# Substitutions in a nanobody aimed at an FmdB zinc ribbon protein

The target is Regulatory protein FmdB Zinc ribbon domain-containing protein, from Pseudobdellovibrionaceae bacterium.

Target sequence: MPVVGKSFYAFCKKCDTDRYHTVLALPTDTSAKLQCEVCKAKSTWKKAAPKKATASGPRGAAAKAKANAAAARSAAHTAEFENLAKSLESTPEKAYSMKVAFEKDTKLKHPTFGLGYIRAVQPDKIEVVFQDEVRNLVHNRR

Starting nanobody, numbered sequentially along the chain: QVQLVESGGGLVQVGGSLRLSCVVSGSISDIESIGWYRQAPGKRREMVADIWIDDEYIYAGSVKGRFTISRDNAKKTSYLQMNNVKPEDTGVYYCRLYNGKDYWGQGTQVTVSS

Co-folded model of the target and the binder:
């Protein structure tokens, strides 16, 4: 069973992949409220009872369409990362820290995620394109 | 002076479990994250798990679903629970603390045997 306040590995519908979730609550003995640690989407997880063999159905077409969409998103991300790397090649990098103010169209070195490119800036958050994915990070914290 | 001291390493069988601890002593301010890294012989140090102060938990893909990072602020201690260990988990495990600068422990050896 998931534990409130701890990470729990489960499928994230919005990310369309398995992600760690923060367990927000346990409304029943067999369910949990989760929040994805990547996209922050909230969901309900239910403990599955043992089941007889899973019925077959038209899942093949849906699964194929889902896989094709995921591959397209991954290719677009890779292309974006490579384009930013090329266009910002000569830009100095800054070490990431939550207290540093960052600017759009610059690059940073994250202690965990490595080299990233800042695509958007808000007063308290930056959108950073890393090799593996886009992340929203805290910046300019007082 | 800040010191990070790891403990709990040792020999563990494939599929087994081990819990690492990291005790932080001394005064340090503006902590942004606490994490665990590992280094196998001849390889680069790699991130295993990381907790950022805004409650973001990050795991390397190779350990997701098997390892769990946690902390006990009262004891100034972070933990790495290692379940279902595999031979590729063998290496020296380092505690890391980040506040704009890196602070590292001396490391604790984990050896996974068949």

All structures and binding effects here are computed predictions, not experimental measurements.

## 1. Glu32Lys, Tyr57Leu, Tyr59Gln

Is this nanobody variant worth synthesizing for tighter binding?

Prediction: No, it probably binds worse than its parent, the starting design. In CDR1, binder Glu32 lies against target Ser97 and Met98, hydrogen-bonding to the serine and the methionine's backbone. Neither tyrosine makes steady contact. The variant cannot be placed reliably on the target, perhaps because lysine cannot accept hydrogen bonds as glutamate does.

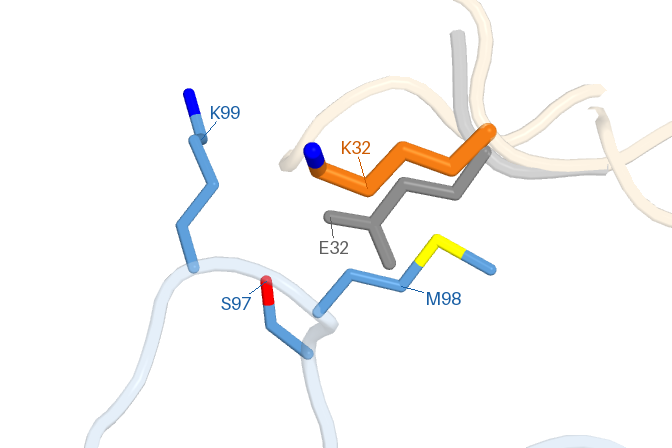
Glu32Lys on the parent's pose, with the old side chain gray, the new one orange, and target Ser97, Met98 and Lys99 blue. Here and below, any dashes link polar atoms that lie close in one sampled model; only those that persist from model to model count as bonds in the text.

## 2. Tyr59Gln, Arg96Leu

Does the binder attach better after these substitutions?

Prediction: No, it is expected to attach less well. Binder Tyr59 has no stable target contact, and Arg96 in CDR3 only grazes target Pro111 and Thr112. The variant has no dependable pose, which these sparse contacts do not explain.

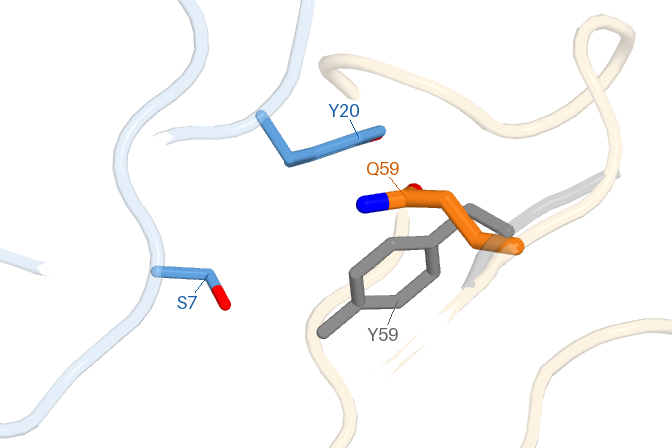
Tyr59Gln on the parent's pose, with target Ser7 and Tyr20.

## 3. Asp30Arg, Asp54Tyr, Tyr98Asn

Is this variant predicted to be the better binder?

Prediction: No, it is predicted worse, and its placement is uncertain. Binder Asp30 forms a salt bridge with target Lys99, which arginine would tend to repel. Binder Tyr98 hydrogen-bonds to target Tyr96's backbone and rests on Pro111, a reach asparagine probably lacks. Binder Asp54 only skims the target. Any of the three could contribute.

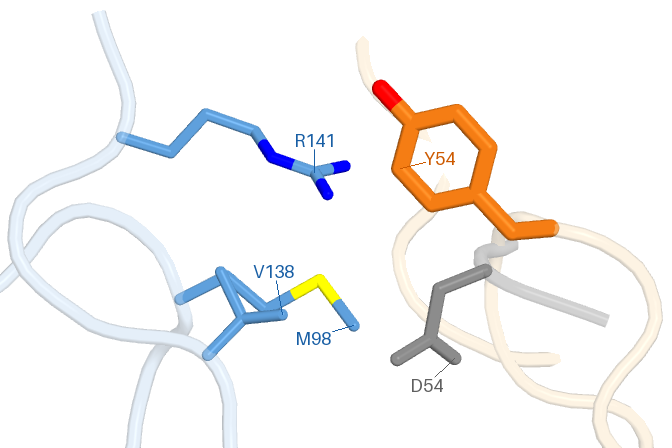
Asp54Tyr on the parent's pose, with target Met98, Val138 and Arg141.

## 4. Ile53Tyr, Asp54Met, Arg96Asn

Would these substitutions make a stronger or weaker binder?

Prediction: Weaker, with no convincing modelled pose. In the parent's CDR2, Ile53 makes a hydrophobic contact with target Met98, while binder Asp54 and Arg96 hardly touch the target. A larger ring arrives as two charges disappear, and their effects cannot be separated.

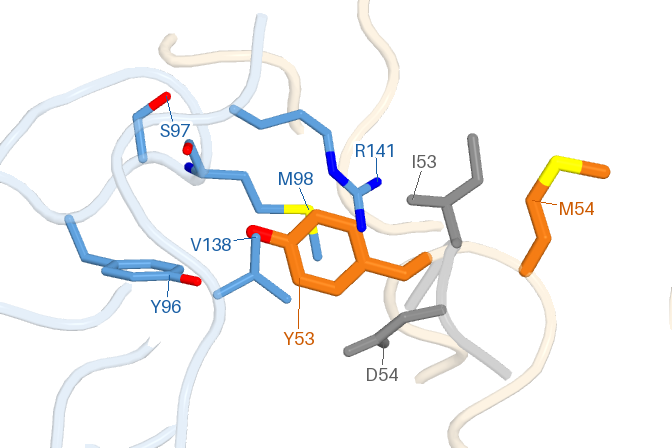
Ile53Tyr and Asp54Met on the parent's pose, with target Tyr96, Met98, Val138 and Arg141.

## 5. Glu32Gln, Ile58Leu, Arg96Phe

What do these substitutions do to affinity?

Prediction: They reduce computed affinity and leave the pose unresolved. Two conservative changes affect working contacts: binder Glu32 with target Ser97 and Met98, and binder Ile58 with target Phe113. Binder Arg96 is also replaced again, making it a suspect, though no variant isolates it.

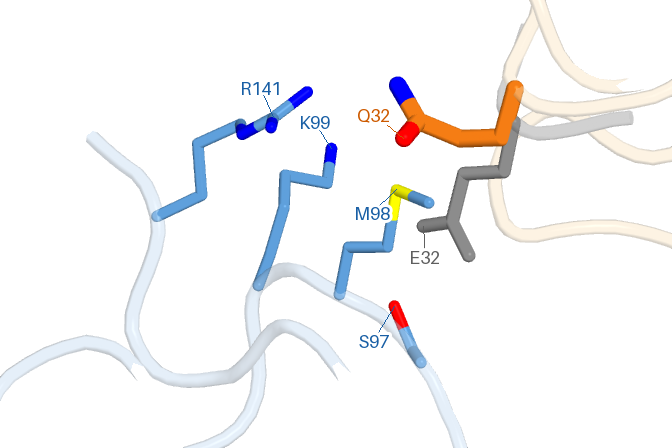
Glu32Gln on the parent's pose, with target Ser97, Met98, Lys99 and Arg141.

## 6. Asp55Asn, Tyr59Gln

Is this pair worth making if tighter binding is the goal?

Prediction: No, it probably binds worse, so the starting design remains the parent. Neither CDR2 residue steadily contacts the target, yet the variant lacks a reliable pose. Every variant containing Tyr59Gln fares worse, hinting that this tyrosine supports the nanobody's own structure.

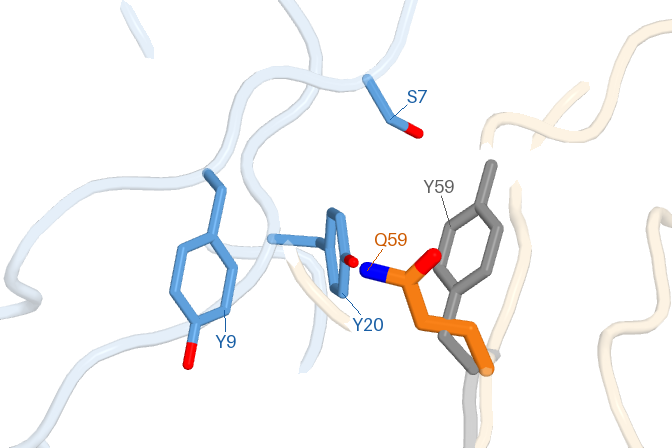
Tyr59Gln on the parent's pose, with target Ser7, Tyr9 and Tyr20.

## 7. Ile53Tyr, Ile58Val, Asp102Met

Does this variant attach better than its parent?

Prediction: Yes, it is expected to attach better, and it becomes the parent. Binder Tyr53 and Val58 preserve the contacts with target Met98 and Phe113, respectively. In CDR3, Met102 reaches target Pro111, where aspartate made no steady contact, and its nonpolar chain plausibly suits the proline ring. Binder Trp52 also gains packing and a hydrogen bond with target Thr112. The credit belongs to the set.

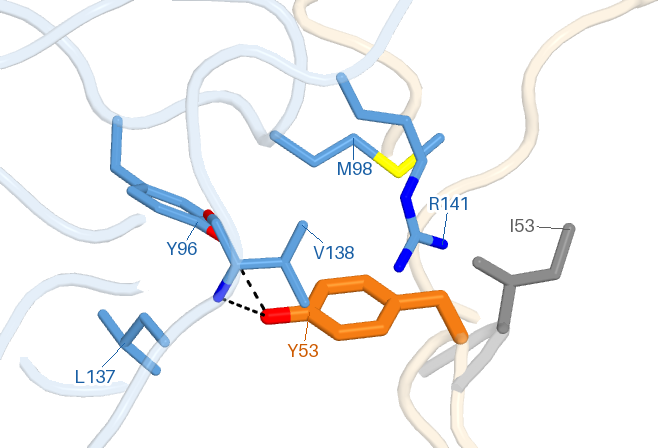
Ile53Tyr with target Tyr96, Met98, Leu137, Val138 and Arg141.

## 8. Asp30Glu, Asn99Asp

Is this the better binder of the two?

Prediction: Yes, it is predicted better, and both substitutions carry forward. Binder residue 30, now longer, moves its salt bridge from target Lys99 to Arg141 and leans on target Met98. Binder residue 99 in CDR3 goes from brushing target Lys99 to hydrogen-bonding with it through its own backbone. Acidic residues seem to suit these basic neighbors.

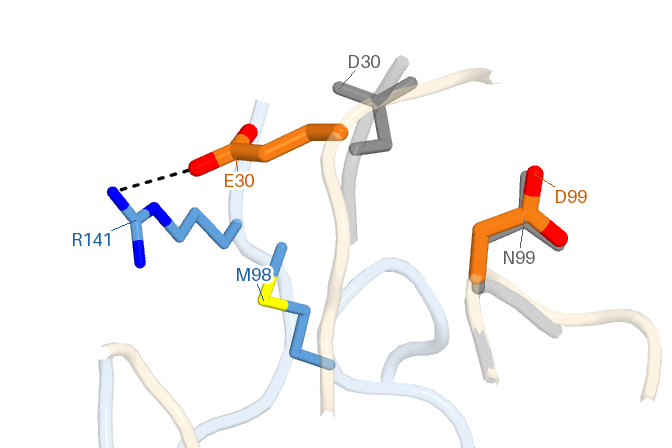
Asp30Glu and Asn99Asp, with the parent overlaid on the new pose beside target Met98 and Arg141.

## 9. Ser29Thr, Tyr57Gly, Val58Thr

Would you call the result stronger or weaker?

Prediction: Much weaker, with no trustworthy modelled pose. Threonine puts a hydroxyl where binder Val58 meets the nonpolar ring of target Phe113. Binder Tyr57 has no steady contact, but glycine could loosen CDR2. Binder Ser29 only brushes target Lys99, making it a less obvious cause.

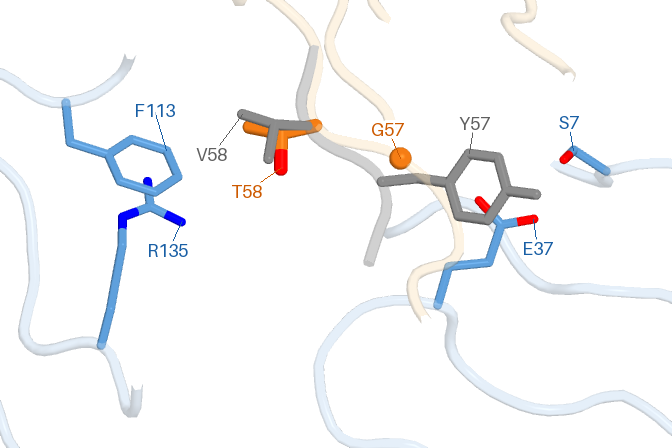
Val58Thr and Tyr57Gly on the parent's pose, with target Ser7, Glu37, Phe113 and Arg135.

## 10. Trp52Leu, Asp55Glu

How does this pair change affinity?

Prediction: It lowers computed affinity. Binder Trp52 lies against target Tyr96, His110, Pro111 and Thr112 and hydrogen-bonds to the threonine, whereas leucine meets only target Phe113. Binder residue 55 makes no steady contact either way. Binder Tyr53 loses hydrogen bonds to target Tyr96 and Val138's backbone, although binder Glu56 gains a salt bridge to target Arg135. Losing the broad indole ring is the likelier cause.

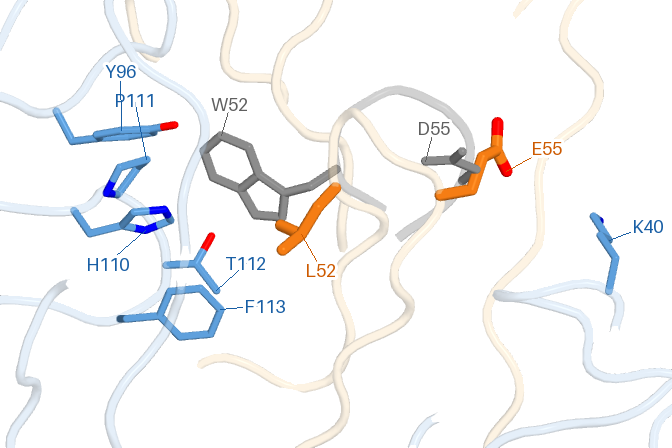
Trp52Leu and Asp55Glu with target Tyr96, His110, Pro111, Thr112 and Phe113.

## 11. Asp50Leu, Arg96Ser, Gly100Thr

Is this variant worth synthesizing for a tighter grip?

Prediction: No, it probably binds far worse. In this parent, binder Asp50 and Arg96 both hydrogen-bond to target Thr112, and the arginine also bonds to target Pro111's backbone. Leu50 keeps only packing, Ser96 loses steady contact, and Thr100 merely grazes the target. The pose shifts, and binder Asp99 loses its bond to target Lys99. Target Thr112 appears to need polar partners.

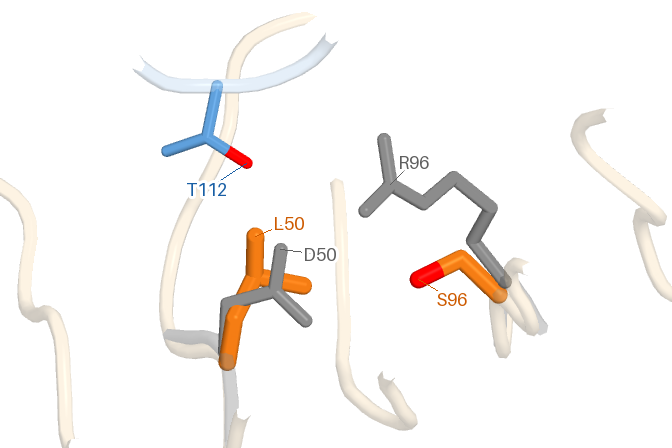
Arg96Ser and Asp50Leu, with the parent overlaid on the new pose beside target Thr112.

## 12. Asp54Ala, Glu56Leu, Tyr57Ile

Does the binder hold on better after these changes?

Prediction: Yes, it is expected to hold better, and this becomes the parent. None of the replaced CDR2 residues made steady contact. In a shifted pose, binder Ala54 nestles against target Ser7, Phe8 and Tyr20 and forms a backbone-to-backbone hydrogen bond with target Tyr9. Binder Leu56 meets target Tyr9 and Phe113, while Ile57 remains unengaged. Binder Tyr53 trades its bonds to target Tyr96 and Val138 for one to Ser7. Shedding two charges may let the loop approach this aromatic surface.

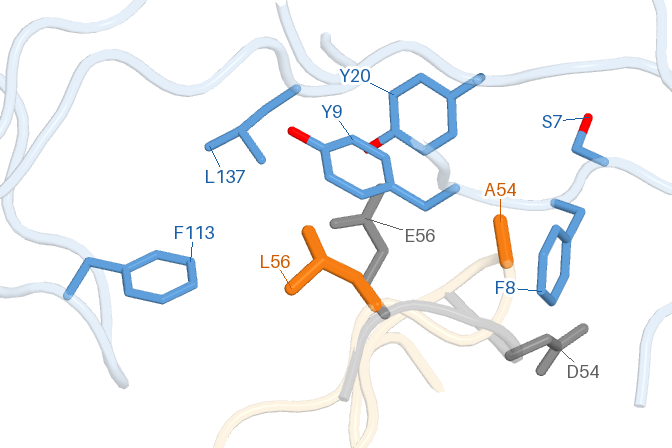
Asp54Ala and Glu56Leu, with the parent overlaid on the new pose beside target Ser7, Phe8, Tyr9, Tyr20 and Phe113.

## 13. Asp50Tyr, Trp52Leu, Asp99Trp

Is this variant predicted to beat its parent?

Prediction: No, it is predicted far worse and cannot be placed with confidence. Binder Asp50 and Trp52 both hydrogen-bond to target Thr112, and binder Asp99's backbone bonds to target Lys99. Bulky rings at 50 and 99 may crowd these sites, while leucine again removes the indole.

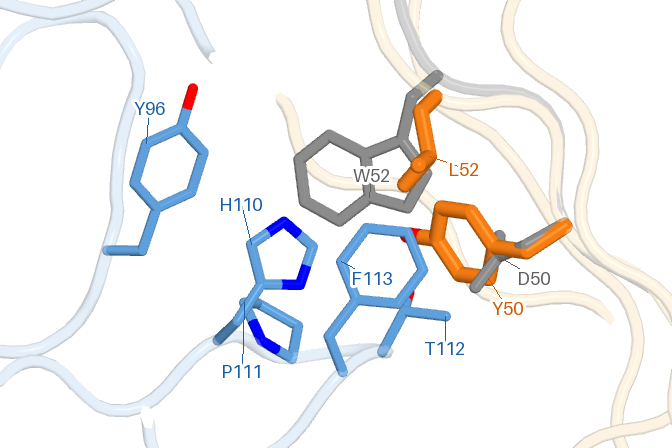
Trp52Leu and Asp50Tyr on the parent's pose, with target Tyr96, His110, Pro111, Thr112 and Phe113.

## 14. Ile34Leu, Ala54Leu, Met102Asp

Would binding be stronger or weaker with these three?

Prediction: Weaker, as modelled. Binder Leu54 loses alanine's contacts and only brushes target Val138, suggesting it is too large for the site. Binder Tyr53 also leaves target Ser7 and Tyr20. Restoring binder Asp102 gives up the contact with target Pro111, while binder residue 34 has no steady contact in either form.

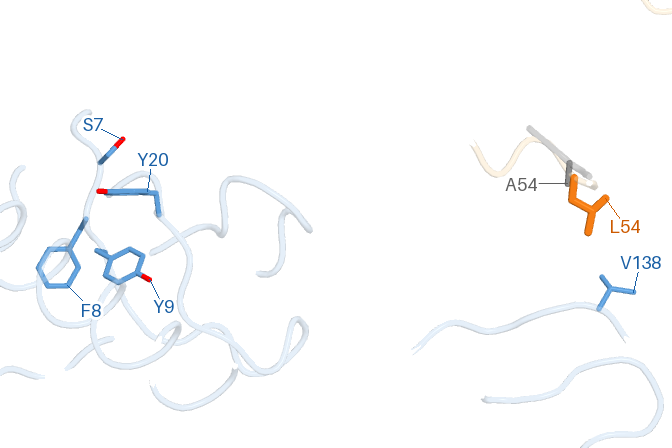
Ala54Leu with target Ser7, Phe8, Tyr9, Tyr20 and Val138.

## 15. Asp55Leu, Asp99Gln

What happens to affinity with this pair?

Prediction: Computed affinity falls sharply. In the parent, binder Asp55 rests on target Phe8, and binder Asp99's backbone bonds to target Lys99. Neither replacement keeps steady contact, and binder Tyr53 loses target Ser7. The aspartates may help through charge or by shaping their loops.

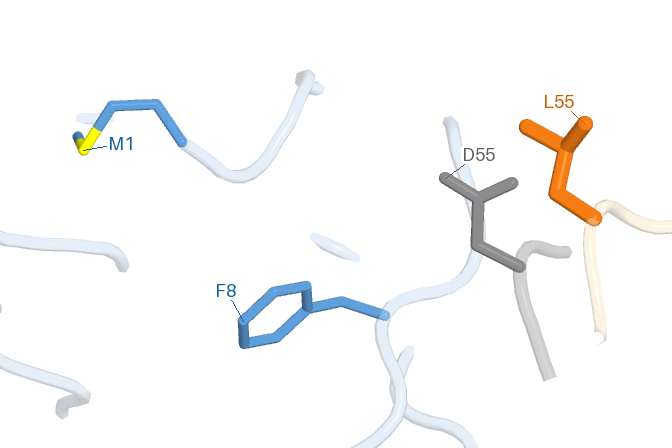
Asp55Leu with target Met1 and Phe8.

## What this target wants

The best design is variant 12, predicted to bind far better than the start. It carries Asp30Glu, Ile53Tyr, Asp54Ala, Glu56Leu, Tyr57Ile, Ile58Val, Asn99Asp and Asp102Met.

Final sequence: QVQLVESGGGLVQVGGSLRLSCVVSGSISEIESIGWYRQAPGKRREMVADIWYADLIVYAGSVKGRFTISRDNAKKTSYLQMNNVKPEDTGVYYCRLYDGKMYWGQGTQVTVSS

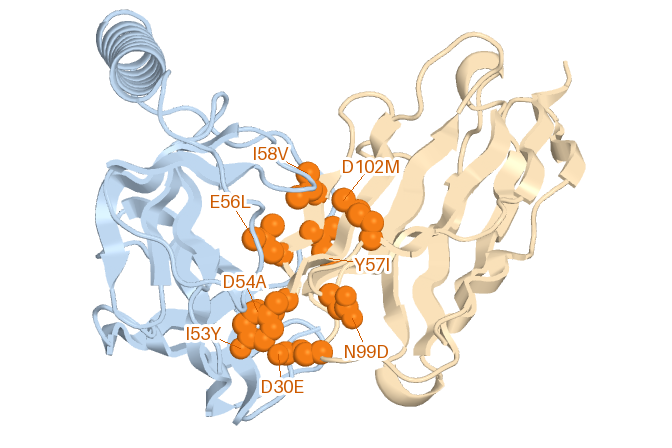
The final complex, with the target pale blue, the binder pale orange and side chains that differ from the start as orange spheres.

Because substitutions always come in groups, each positional preference is an inference. Around the target's His110 to Phe113 loop, the predictions favor a broad ring at binder Trp52, a hydrogen-bonding Asp50, and nonpolar packing from Leu56, Val58, Tyr98 and Met102. Against the target strands bearing Ser7 to Tyr9 and Tyr20, they favor an aromatic binder Tyr53, a small Ala54 and a retained Asp55. They also favor acidic binder residues at 30, 32 and 99, facing target Arg141 and Ser97 to Lys99.

On the binder, the predictions argue against positive charge at 30 or 32, bulk at 50 or 54, a smaller residue at 52, glycine at 57 and polarity at 58. They also favor keeping binder Tyr59 and Arg96, since every variant replacing either fares worse.